We started from an antibody Fv, modelled with loops from both chains resting on the phosphatase-like domain of a Methylobacillus beta-lactamase hydrolase-like protein.

The target was: MTLTTNTFSDKFSSCPQLTVEQVADAAAAGFKTIINNRPDGEGGAEQPRSEDIRQAAEAHGLRYVHIPVVPGQMTPAQVEELAALLPSLPTPILGFCKLGTRAVNIYQQALARSPQS

The starting design was: VH: QVHLVQSGSELKKPGASVKVSCKASGYKITRYPTKWVRQAPGQGLEWMGWILIEKGKPAYAQGFTGRFVFSLDTSVDTAFLEISSLKTEDTGIYYCATSVYDPSDEYYDGLHYLDVWGRGTLVTVSS VL: QSVLTQPPSASGTPGQSVNISCSGSSSDDGSYGIYWYQQLPGTAPKLLIYRDDKRPSGVPDRFSGSKSDTSASLAISGLRSEDEADYYCATGTDDSPFGLFGGGTKLTVL

Predicted complex (target, then binder):
């Protein structure tokens, strides 16, 4: 199984929506943290729920964070939440949403706001 | 107070390279994304992409993933656009722009809220 | 792929009002806001309207924006000769990390 990612840096990559099965691939690829930026229900019944992804991530020893961002409605509070978490999150991080776009954007904004990452 | 200062016009031949600079004044360039926008002669505005993190991968629009390279030098608060293997179709004005976050705004719209623009750098590619 | 469509031109006489439309085809769920830029001849674009209907400081209230589900409109009341410019709508999209511009509308004030 191939997990296709867009590598931003040695600390962060993004991808489209993960399946529960792909969480194992992320762990095998060396990711230590998964960030989910997709609201539950956005993709209907076919979208894996955040809870199912979290359970798979924790079963593989990965840290899991869910900060759902509605398209076009990323808030300063969401950016600040991620910025506060970044120093404590094990790297490399894999961030996802529907297509990965929101995950990259919030990560970059949070990184710019983090005082000592 | 906040300004983007772009380098001057460039006249180049096909096959050459060009490097346009965009210096942030009044803020640290690492604080807000630097966006690049192209405008070919007589044409509309076209998103090229953006960069925020010096050691990270820039975001490039479709059609700008090859010969176009964004970079930053955070020590002098300057963003750069480099275009290699110039073609006559690269002729146009290249703008840098950014958004200065306003805490009263409801959403964090740095990708689409461009309230600070450089004056543009005309790049002319002709034989 | 998402597309923003604007009429290529619009015109009016001084003192009148004009509307410039901006419509999407198969864009996102309509969650991204619409932005408007004014580009006077020979100058950089200037942000005119953000998030559908909001004006930055310094933009006169005769410029106003509105949005319905799939279309947006820039209204300019009390037209002046200095309003003769190109007007671009813009929006975000989840399909790409950068966003979209409309094709632009050349406004002529006669």
């Amino acid at each position: 199984m191939t997990l296709t990612t867009n590598t931003f840096s040695d600390k962060f990559s993004s991808c489209p929506q993960l399946t529960v099965e792909q969480v194992a691939d992320a762990a095998a690829a060396g990711f230590k943290t998964i960030i989910n930026n997709r609201p539950d229900g956005e993709g209907g019944a076919e979208q894996p729920r955040s809870e199912d992804i979290r359970q798979a991530a924790e079963a593989h020893g990965l840290r899991y964070v869910h900060i759902p961002v509605v398209p076009g409605q990323m808030t300063p509070a969401q950016v600040e939440e991620l910025a506060a978490l970044l120093p404590s999150l094990p790297t490399p991080i894999l961030g996802f949403c529907k297509l990965g776009t929101r995950a990259v954007n919030i990560y970059q904004q949070a990184l710019a706001r983090s005082p000592q990452s | 107070q906040v300004h983007l200062v772009q380098s001057g016009s460039e006249l180049k031949k096909p096959g050459a390279s060009v490097k346009v600079s965009c210096k942030a004044s009044g803020y640290k360039i690492t604080r807000y994304p630097t966006k690049w926008v192209r405008q070919a002669p007589g044409q509309g505005l076209e998103w090229m992409g953006w960069i925020l993190i010096e050691k990270g991968k820039p975001a490039y629009a479709q059609g700008f993933t090859g010969r176009f390279v964004f970079s930053l030098d955070t020590s002098v608060d300057t963003a750069f656009l480099e275009i290699s293997s110039l073609k006559t179709e690269d002729t146009g004005i290249y703008y840098c722009a950014t958004s200065v976050y306003d805490p009263s705004d409801e959403y964090y719209d740095g990708l689409h809220y461009l309230d600070v623009w450089g004056r543009g750098t005309l790049v002319t590619v002709s034989s | 792929q998402s597309v923003l469509t604007q009429p290529p031109s619009a015109s009016g006489t001084p003192g009148q009002s004009v509307n410039i439309s901006c419509s999407g085809s198969s864009s996102d769920d309509g969650s991204y806001g619409i932005y408007w830029y004014q580009q006077l001849p020979g100058t950089a674009p200037k942000l005119l309207i953000y998030r559908d209907d909001k004006r930055p400081s310094g933009v006169p209230d005769r410029f106003s924006g509105s949005k319905s589900d799939t279309s947006a409109s820039l209204a300019i009341s009390g037209l002046r000769s200095e309003d003769e410019a190109d007007y671009y709508c813009a929006t975000g999209t989840d399909d790409s990390p950068f966003g979209l511009f409309g094709g632009g509308t050349k406004l002529t004030v006669l």

Numbering runs sequentially along each chain. The heavy CDR-H2 loop lay against the target's F8 strand and its helix around Q108. CDR-H3 and the light CDR-L1 and CDR-L2 covered the target's stretch from P71 to P76, while CDR-L3 met target T101 and R102. Every structure and binding change here was computed, and none was checked by measurement.

With light Y32->I engineered into this baseline, the target was predicted to find it a far looser partner. The tyrosine, in CDR-L1, had rested against target P71 and G72, and without it no reliable pose emerged. A branched aliphatic group was probably a poor substitute for a flat ring on that loop.

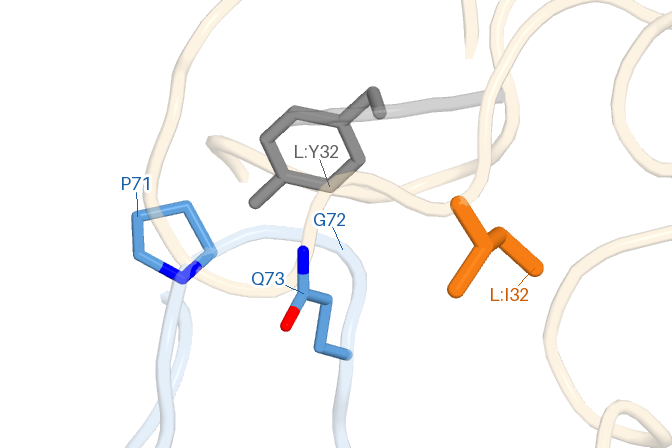
Light Y32->I is overlaid on the earlier pose near target P71, G72 and Q73, with the old side chain gray, the new one orange and the target blue. Each close-up shows one of several predicted models, with close polar atoms joined by dashes; the description keeps to bonds found in a majority of the models.

According to the prediction, the heavy S99->A variant bound better than the baseline, and it took over that role. Neither residue at this CDR-H3 position held a steady target contact, so removing the hydroxyl presumably acted indirectly. Heavy I53 picked up target Q108 and A112, and light P97 reached target T101. Meanwhile, heavy L111 left target N105, and light R51 lost its hydrogen bond to target G72.

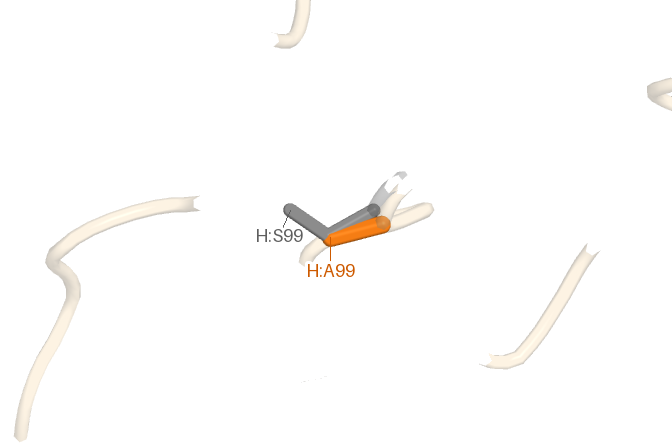
Heavy S99->A is shown, with no target residue close enough to draw.

With heavy G56->A in place, the binder appeared to fall far short of the new baseline in predicted binding. This CDR-H2 glycine had only grazed target F8 and S9. Alanine packed against F8, but heavy K57 lost its own packing there, heavy I53 lost target A112, and heavy R31 came near the like-charged target R113. Even a methyl group seemed to unsettle the loop.

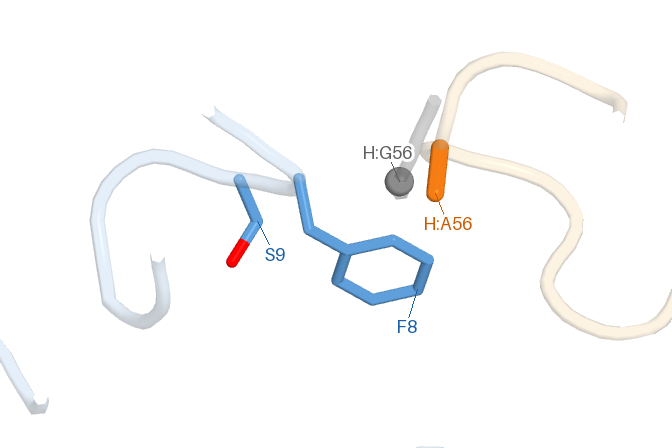
Heavy G56->A is shown beside target F8 and S9.

The computed interface for heavy P33->S was much worse than the baseline's. The proline, in CDR-H1, had only brushed target Q109, and the serine version had no dependable pose. So faint a contact hardly explained the loss; the proline may have been holding its loop in shape.

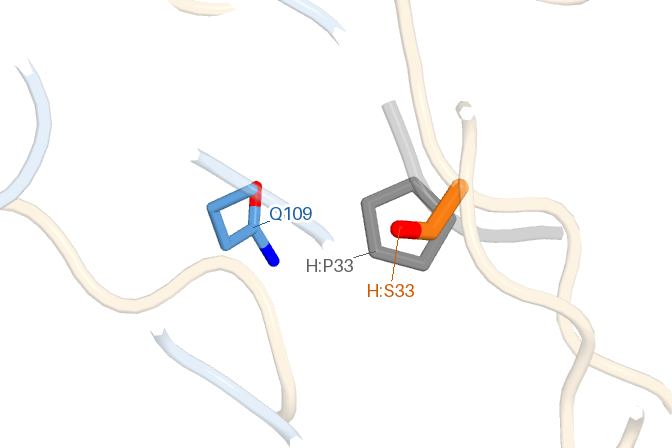
Heavy P33->S is overlaid on the earlier pose near target Q109.

Given heavy G56->L, the binder was expected to be a much looser partner for the target. Leucine reached well beyond the glycine, contacting target F8, S9, Y107, Q108 and L111. Yet heavy I53 lost target F8, heavy Y108 lost its packing on target R113, and light D29 approached the like-charged target E42. As with alanine, new contacts came at the expense of existing ones, suggesting that the loop needed glycine's small size or backbone freedom.

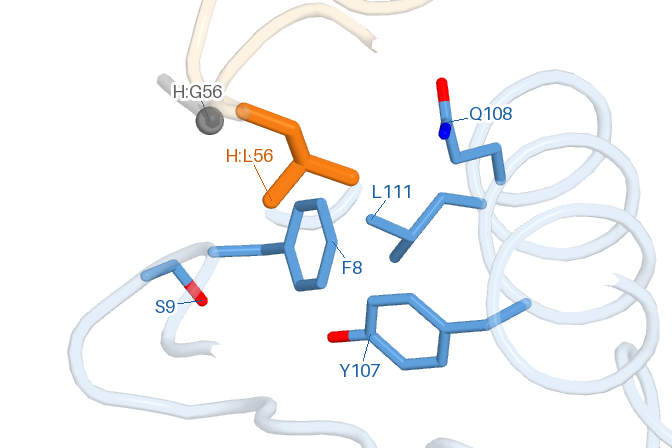
Heavy G56->L is shown among target F8, S9, Y107, Q108 and L111.

The heavy L52->F variant was predicted to bind better than the baseline, and we carried it forward together with heavy A99. In CDR-H2, phenylalanine touched the same target residues as leucine had: Q108, Q109 and A112. Its broader ring plausibly covered that helix face more fully. Light D95 also gained packing against target L99.

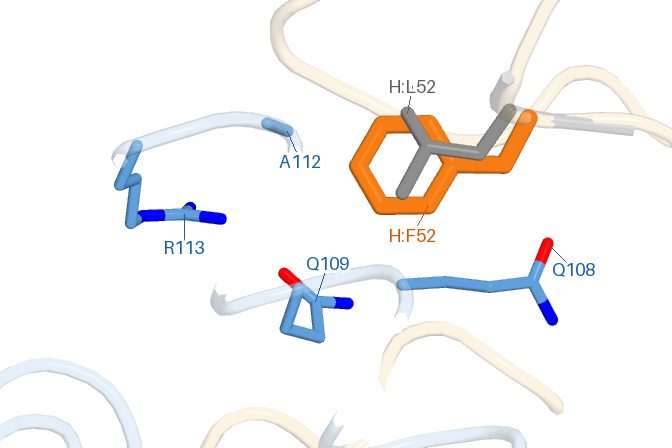
Heavy L52->F is shown facing target Q108, Q109, A112 and R113.

With light Y32->H, the modelled binder badly underperformed this updated baseline. Histidine kept an aromatic ring but made only glancing contact with target P71 and G72, where tyrosine had packed. Apparently a smaller, more polar ring was not enough.

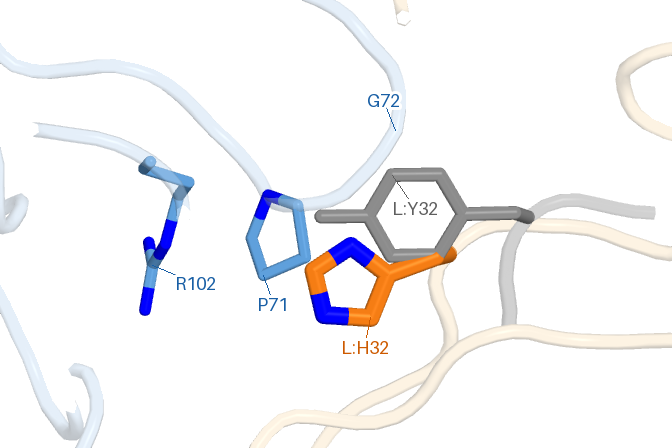
Light Y32->H is shown near target P71, G72 and R102.

For heavy P33->S, now tried alongside heavy F52, the predicted interface was far worse than the baseline's. Serine traded proline's faint contact with target Q109 for a hydrogen bond to target Q108, but the pose shifted. Heavy F52 moved from target Q109 and A112 to F8 and S9, and heavy I53 lost F8. This again suggested a structural job for the proline.

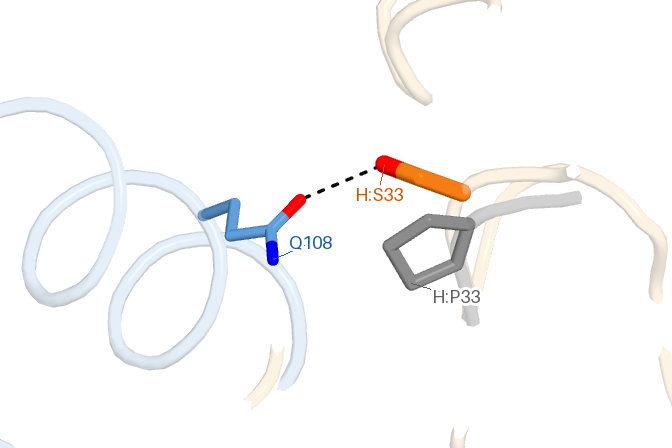
Heavy P33->S is shown near target Q108, with the old binder overlaid on the new pose.

When heavy Y108->G was built in, the target was predicted to hold the binder far more loosely. This CDR-H3 tyrosine had packed against target M74, P76, V79 and R113, with a backbone-to-backbone hydrogen bond to M74. Glycine left no trustworthy pose, probably because it emptied that largely hydrophobic patch and loosened the loop.

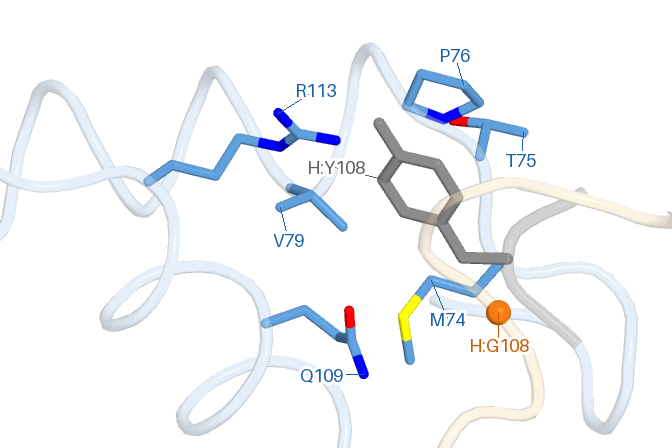
Heavy Y108->G is shown with target M74, P76, V79 and R113.

By the prediction, the heavy Y113->R design bound about as well as the baseline, which stayed as it was. Neither side chain at this CDR-H3 position engaged the target steadily, which may be why the charge was tolerated. Contacts elsewhere were reshuffled with little net effect: heavy F52, for instance, exchanged target Q109 and A112 for F8.

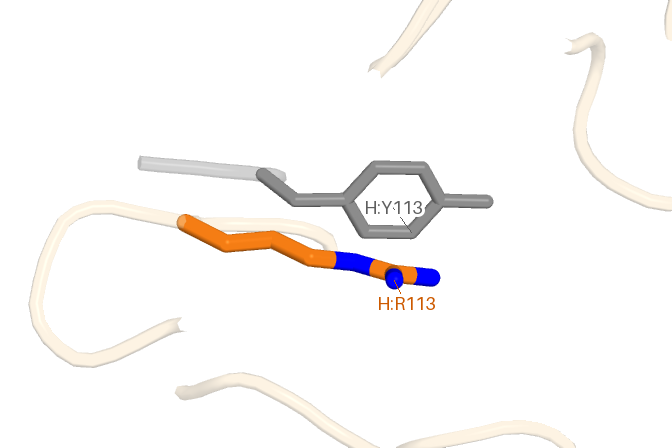
Heavy Y113->R is shown, with no target residue within drawing range.

With light R51->N in place, modelled binding dropped far below the baseline. By this stage the CDR-L2 arginine had regained its hydrogen bond to the backbone of target G72. The asparagine design had no convincing pose; its shorter, neutral side chain may have been unable to reach that loop.

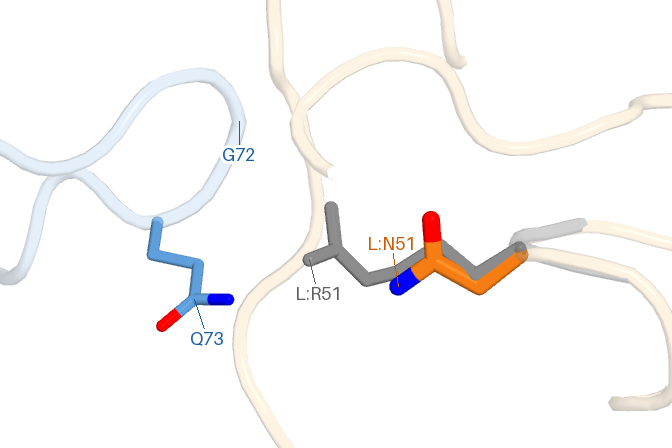
Light R51->N is overlaid on the earlier pose near target G72 and Q73.

The interface computed for heavy E106->P came out much poorer than the baseline's. The glutamate, in CDR-H3, had only skimmed target M74, T75 and P76, and proline still skimmed M74 and P76. But the pose moved, with heavy Y107 losing target T75 and light Y32 losing target P71. Proline's constrained backbone may have bent the loop.

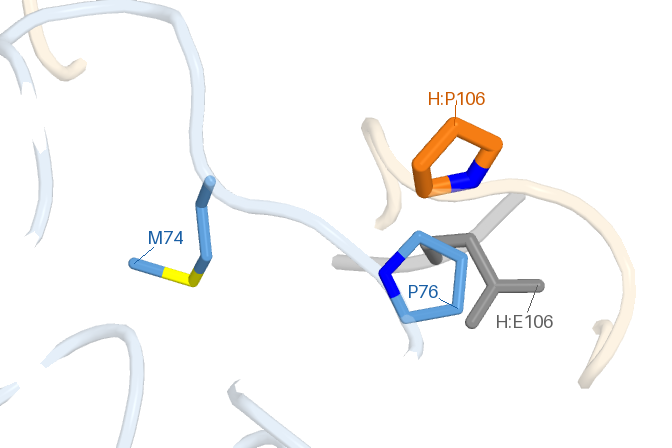
Heavy E106->P is shown near target M74 and P76, with the old binder overlaid on the new pose.

The swap heavy Y108->M made the binder a far looser predicted partner. Methionine kept the backbone hydrogen bond to target M74 and the packing on P76 and V79, and it added T75. However, it no longer packed against target M74 or R113, and heavy I53 lost target F8. Together with the glycine result, this suggested that the patch needed tyrosine's broad ring, beyond simple hydrophobicity.

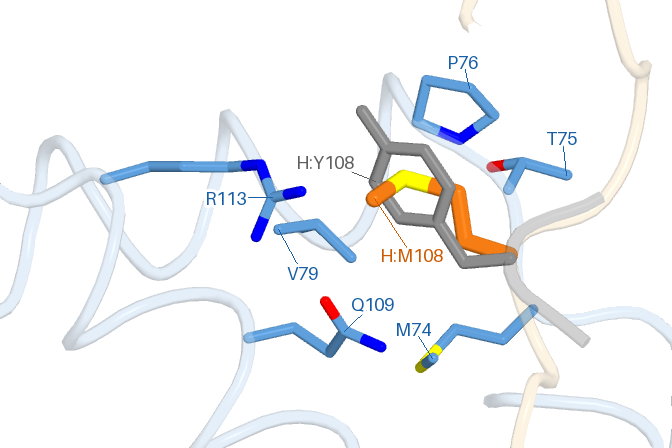
Heavy Y108->M is shown with target M74, T75, P76, V79 and R113.

According to the calculation, the heavy E106->G design bound much worse than the baseline. Glycine, like glutamate, hardly met target T75 and P76. Farther off, heavy W50 gained target V104, but heavy F52 lost target Q109, and light D95 and P97 lost target L99 and T101. Since both stiffening and loosening this position hurt, glutamate perhaps supported the loop's shape, though its own contacts did not settle the question.

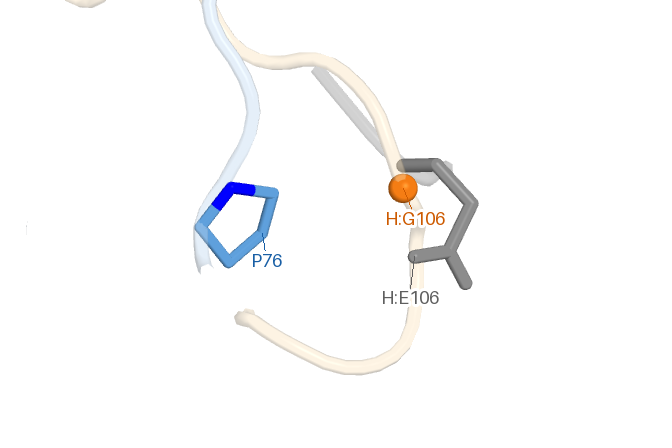
Heavy E106->G is shown beside target P76.

Carrying heavy P33->N, the binder was predicted to trail the baseline by a wide margin. Proline's marginal contact with target Q109 gave way to a complex that could not be placed reliably. Asparagine, like serine, lacks the ring that presumably braced CDR-H1.

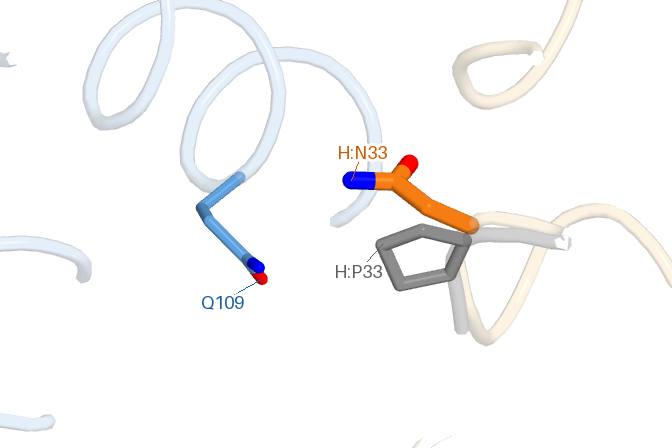
Heavy P33->N is overlaid on the earlier pose near target Q109.

For light Y32->V, the modelled interface was far inferior to the baseline's. Valine gave up tyrosine's packing on target P71 and only grazed G72, and a new salt bridge from light D29 to target K98 did not compensate. Like isoleucine and histidine, it seemed too small to cover the loop.

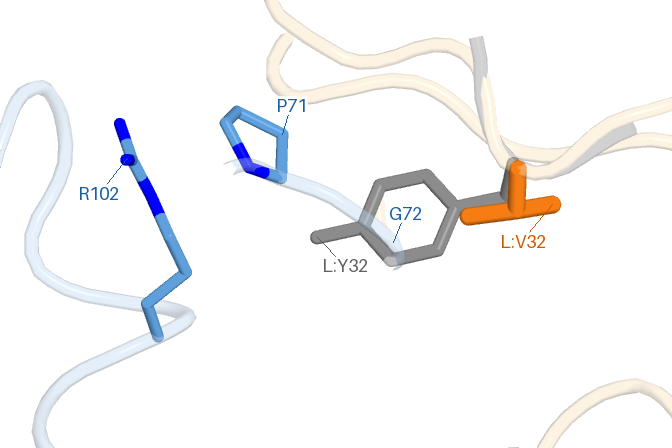
Light Y32->V is shown near target P71, G72 and R102.

With light D94->N engineered in, the target was expected to find the binder a much weaker partner. The CDR-L3 aspartate had formed a salt bridge with target R102 and a backbone hydrogen bond with target T101. Asparagine kept neither and merely brushed target L99, while light D95 lost its packing there. The two side chains are nearly the same size, so the missing charge was the likely cause.

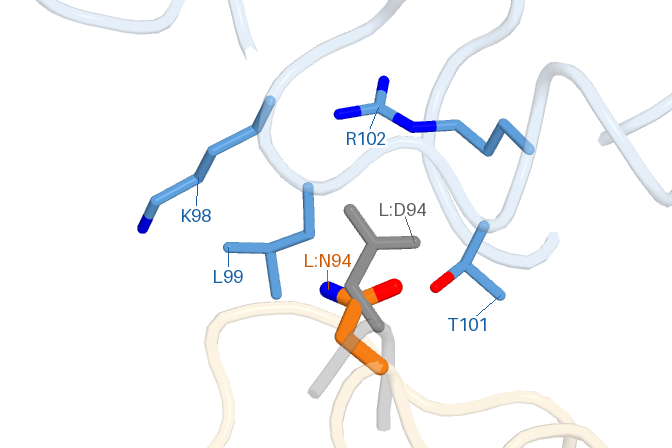
Light D94->N is shown with target K98, L99, T101 and R102.

The best design overall therefore combined heavy S99->A and heavy L52->F. It was predicted to bind better than the start, with moderate confidence in the modelled interface.

Its sequence was: VH: QVHLVQSGSELKKPGASVKVSCKASGYKITRYPTKWVRQAPGQGLEWMGWIFIEKGKPAYAQGFTGRFVFSLDTSVDTAFLEISSLKTEDTGIYYCATAVYDPSDEYYDGLHYLDVWGRGTLVTVSS VL: QSVLTQPPSASGTPGQSVNISCSGSSSDDGSYGIYWYQQLPGTAPKLLIYRDDKRPSGVPDRFSGSKSDTSASLAISGLRSEDEADYYCATGTDDSPFGLFGGGTKLTVL

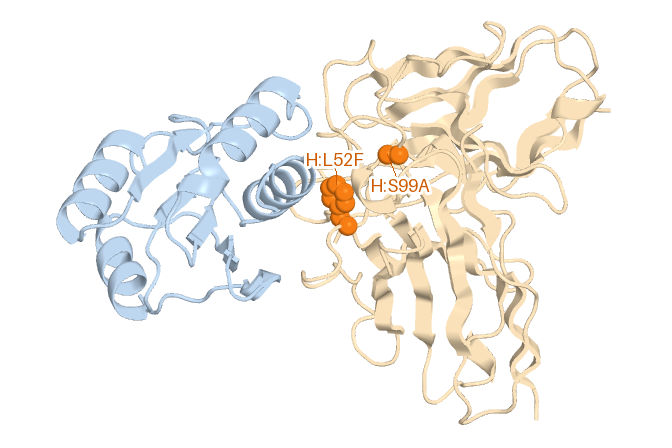
The final complex is shown with the target pale blue, the binder pale orange and the side chains changed from the start as orange spheres.

So what did this target want? The predictions favored large aromatic side chains at three places: heavy F52 on the target's Q108 to A112 helix face, heavy Y108 across target M74, P76, V79 and R113, and light Y32 over target P71 and G72. They also favored a negative charge at light D94 opposite target R102, and the long hydrogen-bond donor light R51 at the backbone of target G72. Heavy I53 and K57 held the target's F8 strand, although neither was varied.

Behind those contacts, the predictions preferred alanine at heavy 99, proline at heavy 33, glycine at heavy 56 and glutamate at heavy 106, probably for loop shape, while heavy 113 tolerated arginine. They argued against shrinking the aromatics, neutralizing light D94, adding bulk at heavy G56, or assuming that a residue with little target contact was free to change.